Reshaping a minibinder for an RTX toxin-activating acyltransferase

The target, RTX toxin-activating lysine-acyltransferase from Methylobrevis albus: MAKKSIEPEFPSKDAIHLYGALSFLYFRSPRHRDWPFHAIRRVIQPPIDLQQVKIFYQDGIPRGAVTWGLLGEDAERRVMANQMLEPAQWRSGKSFWLMDVLAPYEQGSAVQIIRWVKKNLPDSIDRFRFARIGADGAPKRIVESRRLRGASWGARVLSDLA

The starting binder, 81 residues long: SILSEENLKKAEELAELYKEFRKQGYFSRDIVEEGIKIFGSLGEFFEFLKSKLTPEEAKDFLKSLEIFYDPDEIKALFKPR

Predicted structure:
């Protein structure tokens, strides 16, 4: 017998709150504030479902966030081509990528979020990649940050995006 | 500018670490930030670095800042405090 509606899910209260916290921050992001809601869904739902998200609170209010992916080759090529990922691609391999860093309120807060990432990466992960976003809101270059000596990190440009 | 003996030693260690990372193809924002702490500005730190680098290495430093900073940010960082 064919069903005409979907089966109900039973998400945790924490998962539901993450939708609110992330949406709150994305609506205040200059890059994303004019995105249609279906595009916002594509960057929110996969990391929440995969628990690849961290919200930074100040006085109980979301003030920053980071989402990440573990990408295979095809997913990595899509990101480098400025294409959105399918949900399954957010955990499709071993390449650690920061997908979004949201820090809309205070200059320098993104640096603090990146420091949290460096401190909290498992020892088995010694580098991460991300797109540096230009003034027009489009990616302008792909950067790799790598653990070199002790707690020291270095970066290089993997590609410039035109 | 006049540095304490301790800060001069730290600055020389930064220059050596910078060269080591560049040989591996990497540029460290941490080195830039630490140099700014010691010298007060990126411009003053860069003047020190130029004394430890070849002209080619100094040009490479300036180009590599673009990994992390836009031109307006670089300009602001070069101003003394």
């Amino acid at each position: 017998m064919a069903k005409k509606s979907i089966e109900p899910e039973f998400p945790s209260k924490d998962a539901i709150h993450l939708y609110g916290a992330l949406s709150f921050l994305y609506f205040r992001s200059p890059r994303h504030r004019d995105w249609p809601f279906h595009a916002i869904r594509r960057v929110i739902q996969p990391p929440i479902d995969l628990q690849q998200v961290k919200i930074f609170y100040q006085d109980g209010i979301p003030r920053g966030a980071v989402t990440w992916g573990l990408l295979g080759e095809d997913a990595e090529r899509r990101v480098m081509a400025n294409q959105m990922l399918e949900p399954a691609q957010w955990r499709s391999g071993k390449s650690f990528w920061l997908m979004d860093v949201l820090a809309p309120y205070e200059q320098g807060s993104a640096v603090q979020i990146i420091r949290w990432v460096k401190k909290n990466l498992p020892d088995s992960i010694d580098r991460f990649r991300f797109a540096r976003i230009g003034a027009d809101g489009a990616p302008k270059r792909i950067v790799e940050s790598r653990r070199l000596r002790g707690a020291s990190w270095g970066a290089r440009v993997l590609s410039d995006l035109a | 500018s006049i540095l304490s003996e301790e800060n001069l030693k730290k600055a020389e260690e930064l220059a050596e670490l910078y060269k080591e990372f560049r040989k591996q193809g990497y540029f460290s924002r941490d080195i830039v930030e630490e140099g700014i702490k010691i010298f007060g500005s990126l411009g003053e730190f860069f003047e020190f670095l130029k004394s430890k680098l070849t002209p080619e290495e100094a040009k490479d430093f300036l180009k590599s800042l673009e990994i992390f900073y836009d031109p307006d940010e670089i300009k602001a960082l070069f101003k003394p405090r």

The site is mostly strand, mixing positive side chains (Arg132, Lys140, Arg141, Arg146, Arg149, Arg156) with nonpolar ones (Val143, Leu148, Ala155, Val157). Val111 and Arg115 contribute from helical structure. Below, residues numbered above 100 are the target's and the rest are the binder's. Nothing here has been made or assayed, and every structure and binding effect is computed. Each candidate is built on the best design so far, the incumbent, and compared with it.

What does p.Glu33Asp do in the binder's second helix?

Prediction: The swap is tolerated, and the starting design stays. Glu33 forms a salt bridge with Arg115, while the shorter Asp holds no steady contact. That ion pair appears dispensable.

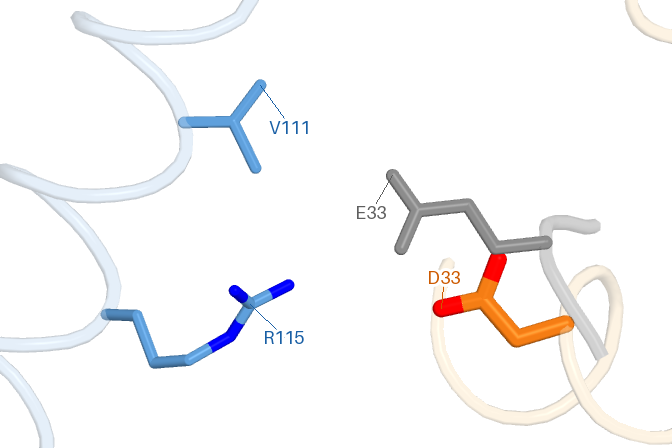
The p.Glu33Asp swap beside Val111 and Arg115, with the old side chain gray, the new one orange and target residues blue. Each close-up shows one of several predicted models, with close polar atoms joined by dashes; the text goes by what most predictions agree on, which may be fewer bonds.

How do p.Gly25Leu and p.Tyr26Asn fare in the loop after the first helix?

Prediction: This is a far poorer predicted binder, with no reliable placement on the target. In the incumbent, Gly25 only grazes the site, but Tyr26 lies against Arg146, Leu148 and Gly154 through Arg156, and hydrogen bonds to Glu144 and Arg146. Small, polar Asn may cover that patch badly, though the swaps are not separated.

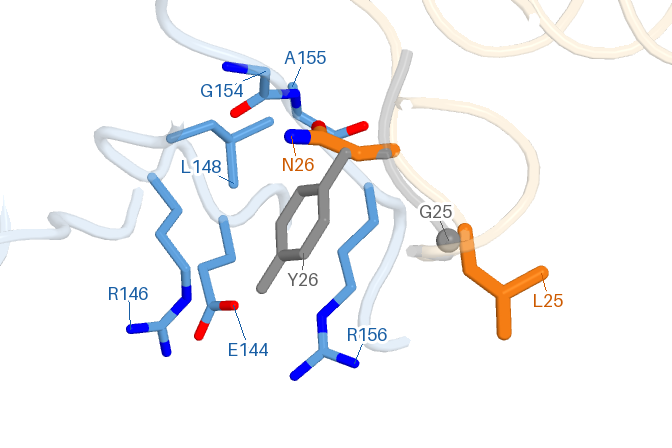
Both p.Gly25Leu and p.Tyr26Asn, overlaid on the earlier pose near Arg146 and Leu148.

What about p.Tyr26Glu alone?

Prediction: Predicted affinity holds about level, and the incumbent stays. Glu still rests against Arg146, Leu148 and Gly154, forms a salt bridge with Arg146 and hydrogen bonds to the Ala155 backbone. Charge pairing plausibly compensates for the missing ring.

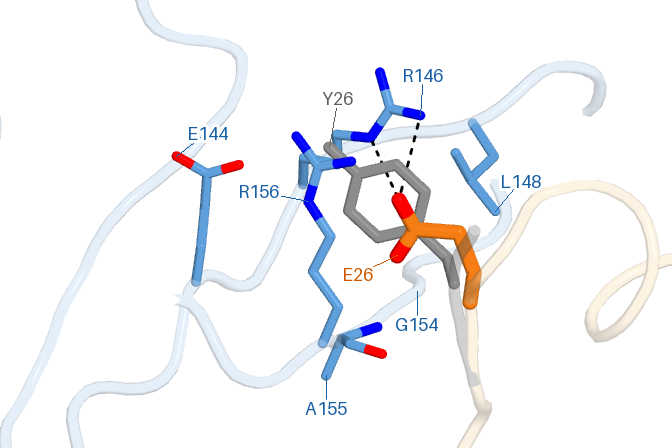
The p.Tyr26Glu swap with Arg146, Leu148, Gly154 and Ala155.

What follows from p.Glu20Arg, in the first helix, together with p.Gly25Leu?

Prediction: The pair is tolerated but not adopted. Arg20 gives up Glu20's salt bridge with Arg149, and Leu25 merely brushes Arg156. Since Leu25 is acceptable here, Asn26 becomes the likelier cause of the earlier loss.

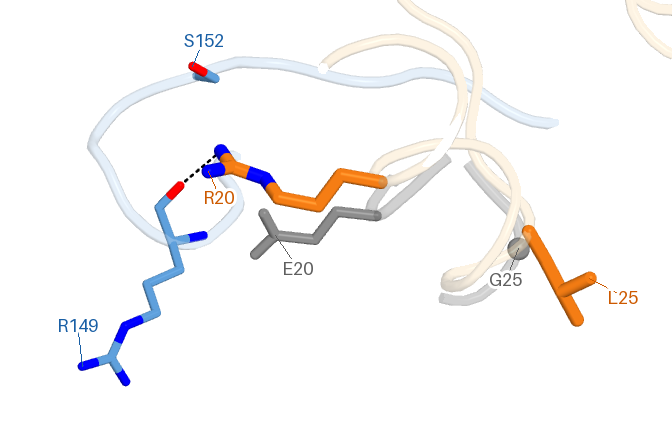
The p.Glu20Arg and p.Gly25Leu swaps, shown with Arg149 and Ser152.

How does the calculation treat the loop swaps p.Tyr26Pro, p.Phe27Tyr and p.Asp70Thr?

Prediction: They are strongly disfavored, and no dependable complex emerges. Pro removes Tyr26's broad contact and constrains the backbone beside residue 27, whose main chain hydrogen bonds to that of Ala155. Thr cannot keep Asp70's salt bridges with Arg132 and Lys140. The individual costs are unresolved.

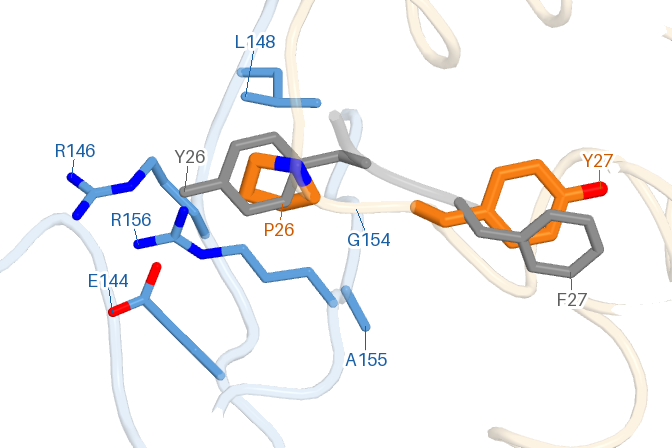
The p.Tyr26Pro and p.Phe27Tyr swaps, overlaid on the earlier pose near Leu148 and Ala155.

What happens with p.Asp30Met, in the second helix, and p.Asp70Gln?

Prediction: The calculation shows no clear preference, so the incumbent remains. Residue 30 is peripheral either way. Neutral Gln70 loses the salt bridges to Arg132 and Lys140, suggesting that they too are optional.

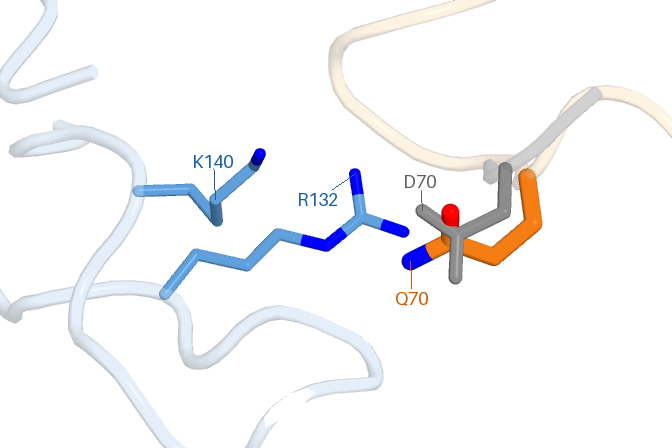
The p.Asp70Gln swap with Arg132 and Lys140.

What comes of reversing a charge in the fourth helix with p.Glu66Lys?

Prediction: Predicted affinity rises, and this candidate becomes the incumbent. Glu66 has a backbone hydrogen bond with Arg141, whereas Lys66 makes no steady contact. Nearby, Phe68 gains packing against Arg156 and Val157, while Ile67 loses Val157 and Asp70 loses Lys140. The helix may sit more favorably, but the contacts offer no clear explanation.

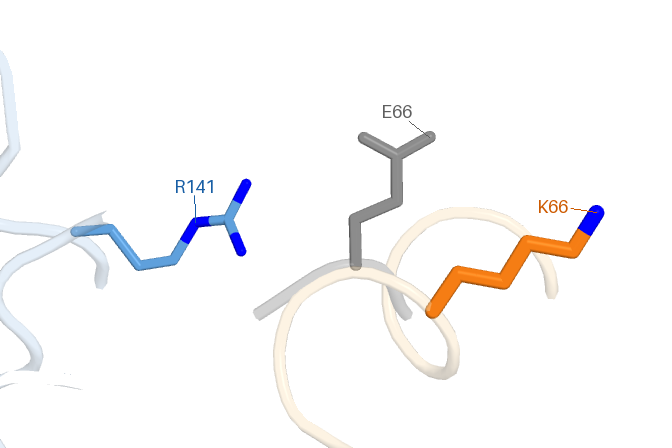
The p.Glu66Lys swap beside Arg141.

How do p.Phe68Tyr, in the fourth helix, and p.Glu73Leu, in the fifth, compare?

Prediction: They give a poorer predicted binder and are dropped. Tyr68 keeps Phe68's packing on Val143 and Ala155 through Val157, and adds hydrogen bonds to the Ala155 and Val157 backbone. Leu73 only skims Val111, against which Glu73 packs. Burying a hydroxyl may cost more than its bonds repay, or Leu73 may be responsible.

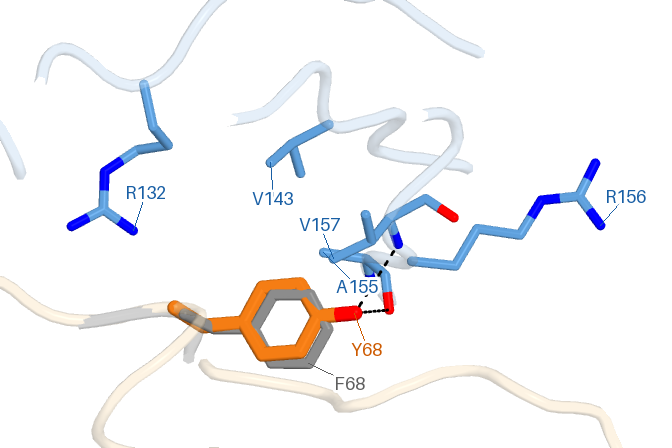
The p.Phe68Tyr swap among Arg132, Val143, Ala155 and Val157.

What does p.Phe27Tyr do by itself?

Prediction: The swap is advantageous and is carried forward with Lys66. Residue 27 keeps its main-chain hydrogen bond with Ala155, but the binder shifts. Phe21 gains contact with Gly154, Gln24 with Leu148 and Arg29 with Val111, while Ser28 and Asp30 let go of the Trp153 backbone. The hydroxyl has no evident target partner, so its benefit seems indirect.

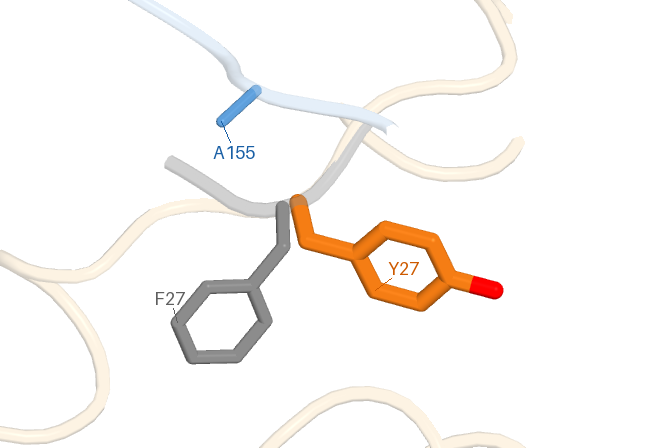
The p.Phe27Tyr swap beside Ala155.

What if p.Glu20Gln is combined with the reversal p.Tyr27Phe?

Prediction: Predicted affinity falls, so Glu20 and Tyr27 stay. Neither Glu nor Gln at 20 holds a steady contact in this setting. The packing gained by Phe21, Gln24 and Arg29 disappears, and the bonds to Trp153 return. This supports Tyr27 as a determinant of the pose, although Gln20 may contribute.

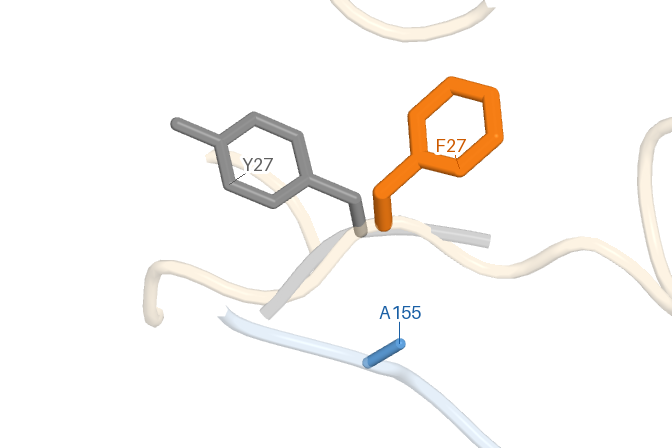
The p.Tyr27Phe swap beside Ala155.

What is the effect of p.Phe21Asp, in the first helix, with p.Tyr69Trp, just after the fourth?

Prediction: The calculation favors the pair, and both join the incumbent. Phe21 lies against Leu148, Ser152 and Gly154; Asp21 keeps Leu148 and forms a salt bridge with Arg149. Leu17 also settles against Arg149, and Lys66 and Ile67 gain backbone hydrogen bonds with Arg132. Residue 69 hardly reaches Arg132 in either form. The new ion pair is an appealing explanation, but it is not isolated.

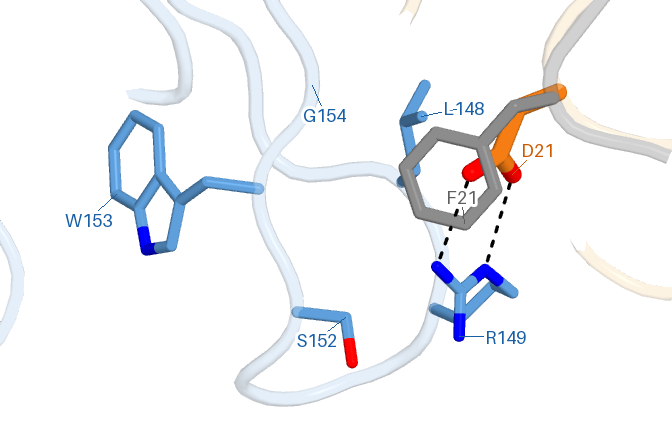
The p.Phe21Asp swap with Leu148, Arg149, Ser152 and Gly154.

Where do p.Tyr26Leu, p.Ser64Asn and p.Glu73Asp lead?

Prediction: They yield a better predicted binder, and all three are kept. Leu26 covers the same patch as Tyr, from Arg146 and Leu148 to Gly154 through Arg156, without its hydrogen bonds. Residues 64 and 73, in the fourth and fifth helices, have no steady contact before or after. Packing seems sufficient at 26, though the gain belongs to the trio.

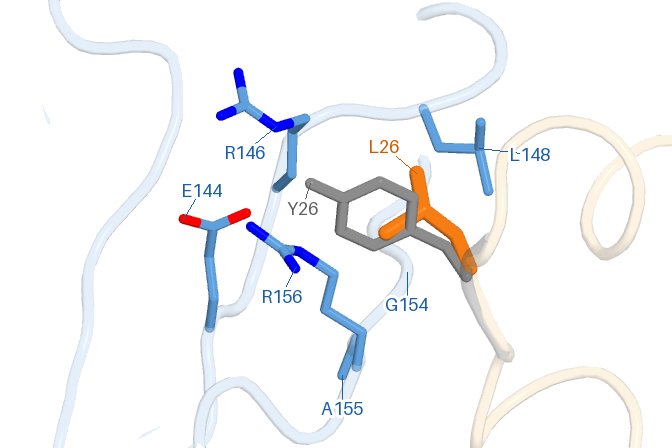
The p.Tyr26Leu swap against Arg146, Leu148 and Gly154 through Arg156.

How are p.Leu26Lys and p.Glu33Val received?

Prediction: The combination is severely damaging, leaving no trustworthy pose. Lys would bring positive charge to the patch Leu26 fills between Arg146 and Arg156. Val removes the salt bridge to Arg115 and suits a helix less well. Repulsion at 26 is plausible, given that Glu is tolerated there, but either swap could matter.

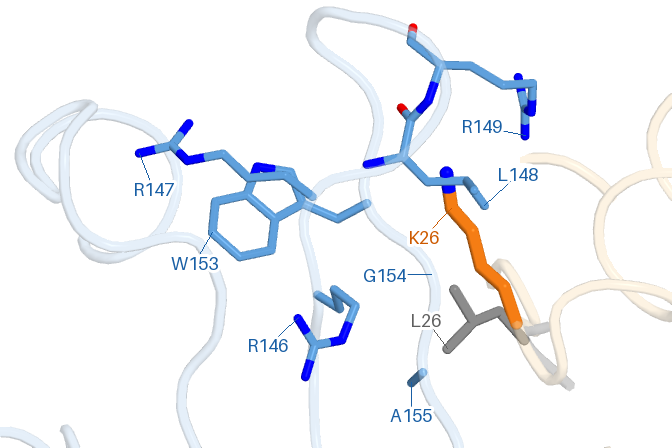
The p.Leu26Lys swap, overlaid on the earlier pose near Arg146, Leu148 and Arg149.

What does p.Phe68Gln do to the incumbent?

Prediction: Predicted affinity falls sharply, and Phe68 is retained. Its ring packs against Ala155, while Gln makes only glancing contact with Ala155 and Arg132. Lys66 also loses its backbone bond with Arg132. This single swap suggests that a large nonpolar group here steadies the fourth helix on the target.

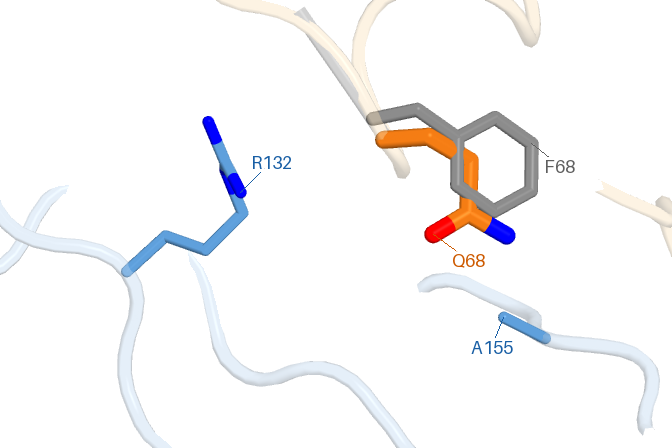
The p.Phe68Gln swap with Arg132 and Ala155.

And p.Glu33Asp together with p.Phe68Ser?

Prediction: This candidate is strongly disfavored. Asp33 keeps the Arg115 salt bridge this time, but little Ser68 no longer packs on Ala155. The Leu26 contact with Arg146, the Ile67 contact with Val143 and the Lys66 backbone bond with Arg132 also go. Because Asp33 is tolerated in the starting design, the missing ring is the likely cause.

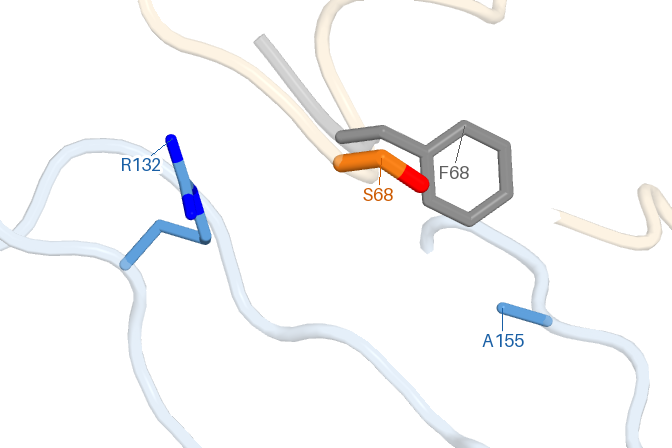
The p.Phe68Ser swap with Arg132 and Ala155.

How does p.Glu33Met fare alone?

Prediction: It is about neutral, and Glu33 stays. Met, which sits comfortably in helices, gives up the Arg115 salt bridge and finds no steady replacement. Again, that charge pair seems to add little.

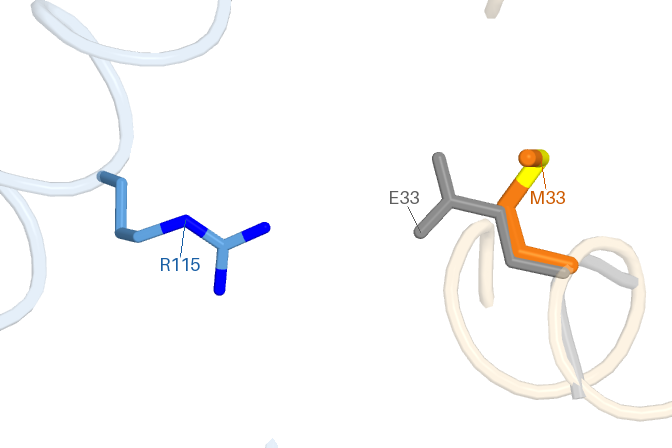
The p.Glu33Met swap beside Arg115.

What results from p.Gln24Met, p.Ser28Asp and p.Glu33Arg?

Prediction: The calculation strongly disfavors them and cannot place the binder with confidence. In the incumbent, Gln24 at the end of the first helix just reaches Leu148, and Ser28 in the loop skims Arg149 and Trp153. Arg33 would face Arg115 with a like charge, and Asp28 might disturb the loop. No swap can be singled out.

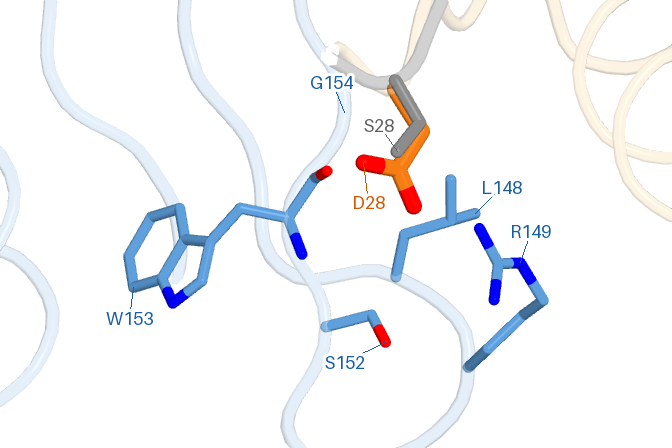
The p.Ser28Asp swap, overlaid on the earlier pose near Arg149 and Trp153.

What about p.Leu17Glu, p.Glu33Thr and p.Asp70Pro?

Prediction: This is a much poorer predicted binder, without a credible docked arrangement. The swaps replace the first-helix Leu that packs on Arg149 and remove the acids paired with Arg115, Arg132 and Lys140. Those acids are dispensable in other candidates, so lost packing, or backbone strain from Thr and Pro, may matter more.

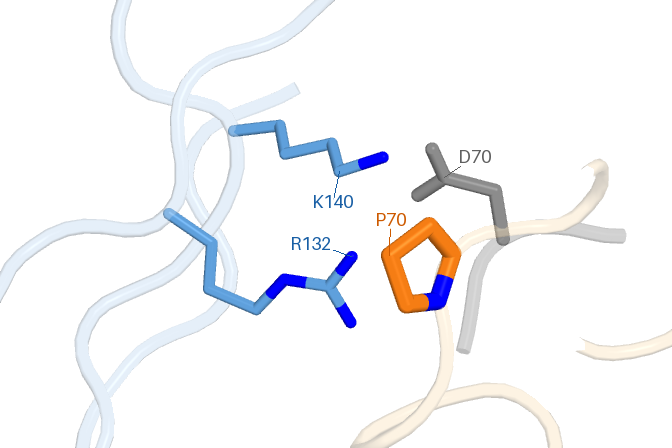
The p.Asp70Pro swap, overlaid on the earlier pose near Arg132 and Lys140.

The best design overall carries p.Phe21Asp, p.Tyr26Leu, p.Phe27Tyr, p.Ser64Asn, p.Glu66Lys, p.Tyr69Trp and p.Glu73Asp. It is a far better predicted binder than the start, with a confidently modelled interface.

Its sequence: SILSEENLKKAEELAELYKEDRKQGLYSRDIVEEGIKIFGSLGEFFEFLKSKLTPEEAKDFLKNLKIFWDPDDIKALFKPR

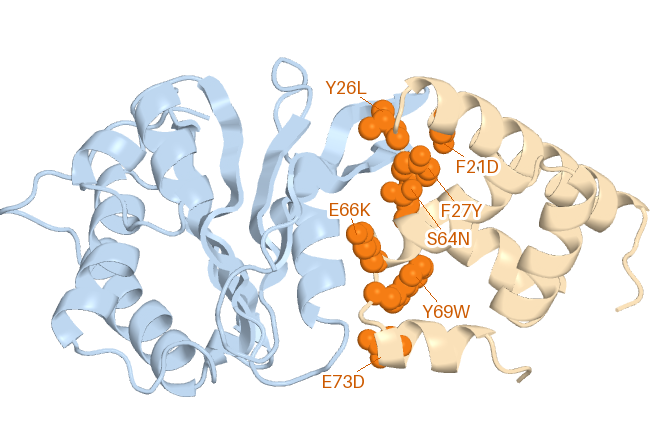
The whole final complex, with the target pale blue, the binder pale orange and side chains that differ from the start as orange spheres.

What does this target want from a binder?

The predictions favor two anchors around the target's Ala155. One is the loop, with Leu26 packed among Arg146, Leu148 and Arg156, and Tyr27 bonded to Ala155 through its backbone. Tyr or Glu also serves at 26. The other is the fourth helix, with nonpolar Ile67 against Val143 and Val157, and Phe68 on Ala155, the side chain with the clearest support. Beside them, Lys66 pairs with Asp160 in the final model despite lying near Arg141.

At the edge, the favored design brings Leu17 and acidic Asp21 to Arg149, and Arg29 to Val111. Glu33 and Asp70 complement the target's positive charges but appear replaceable. The calculation argues most directly against trading Phe68 for a smaller polar residue. It also cautions against Tyr at 68, Asn, Pro or Lys at 26, Val, Thr or Arg at 33, and Thr or Pro at 70, although each of those appears only alongside other swaps.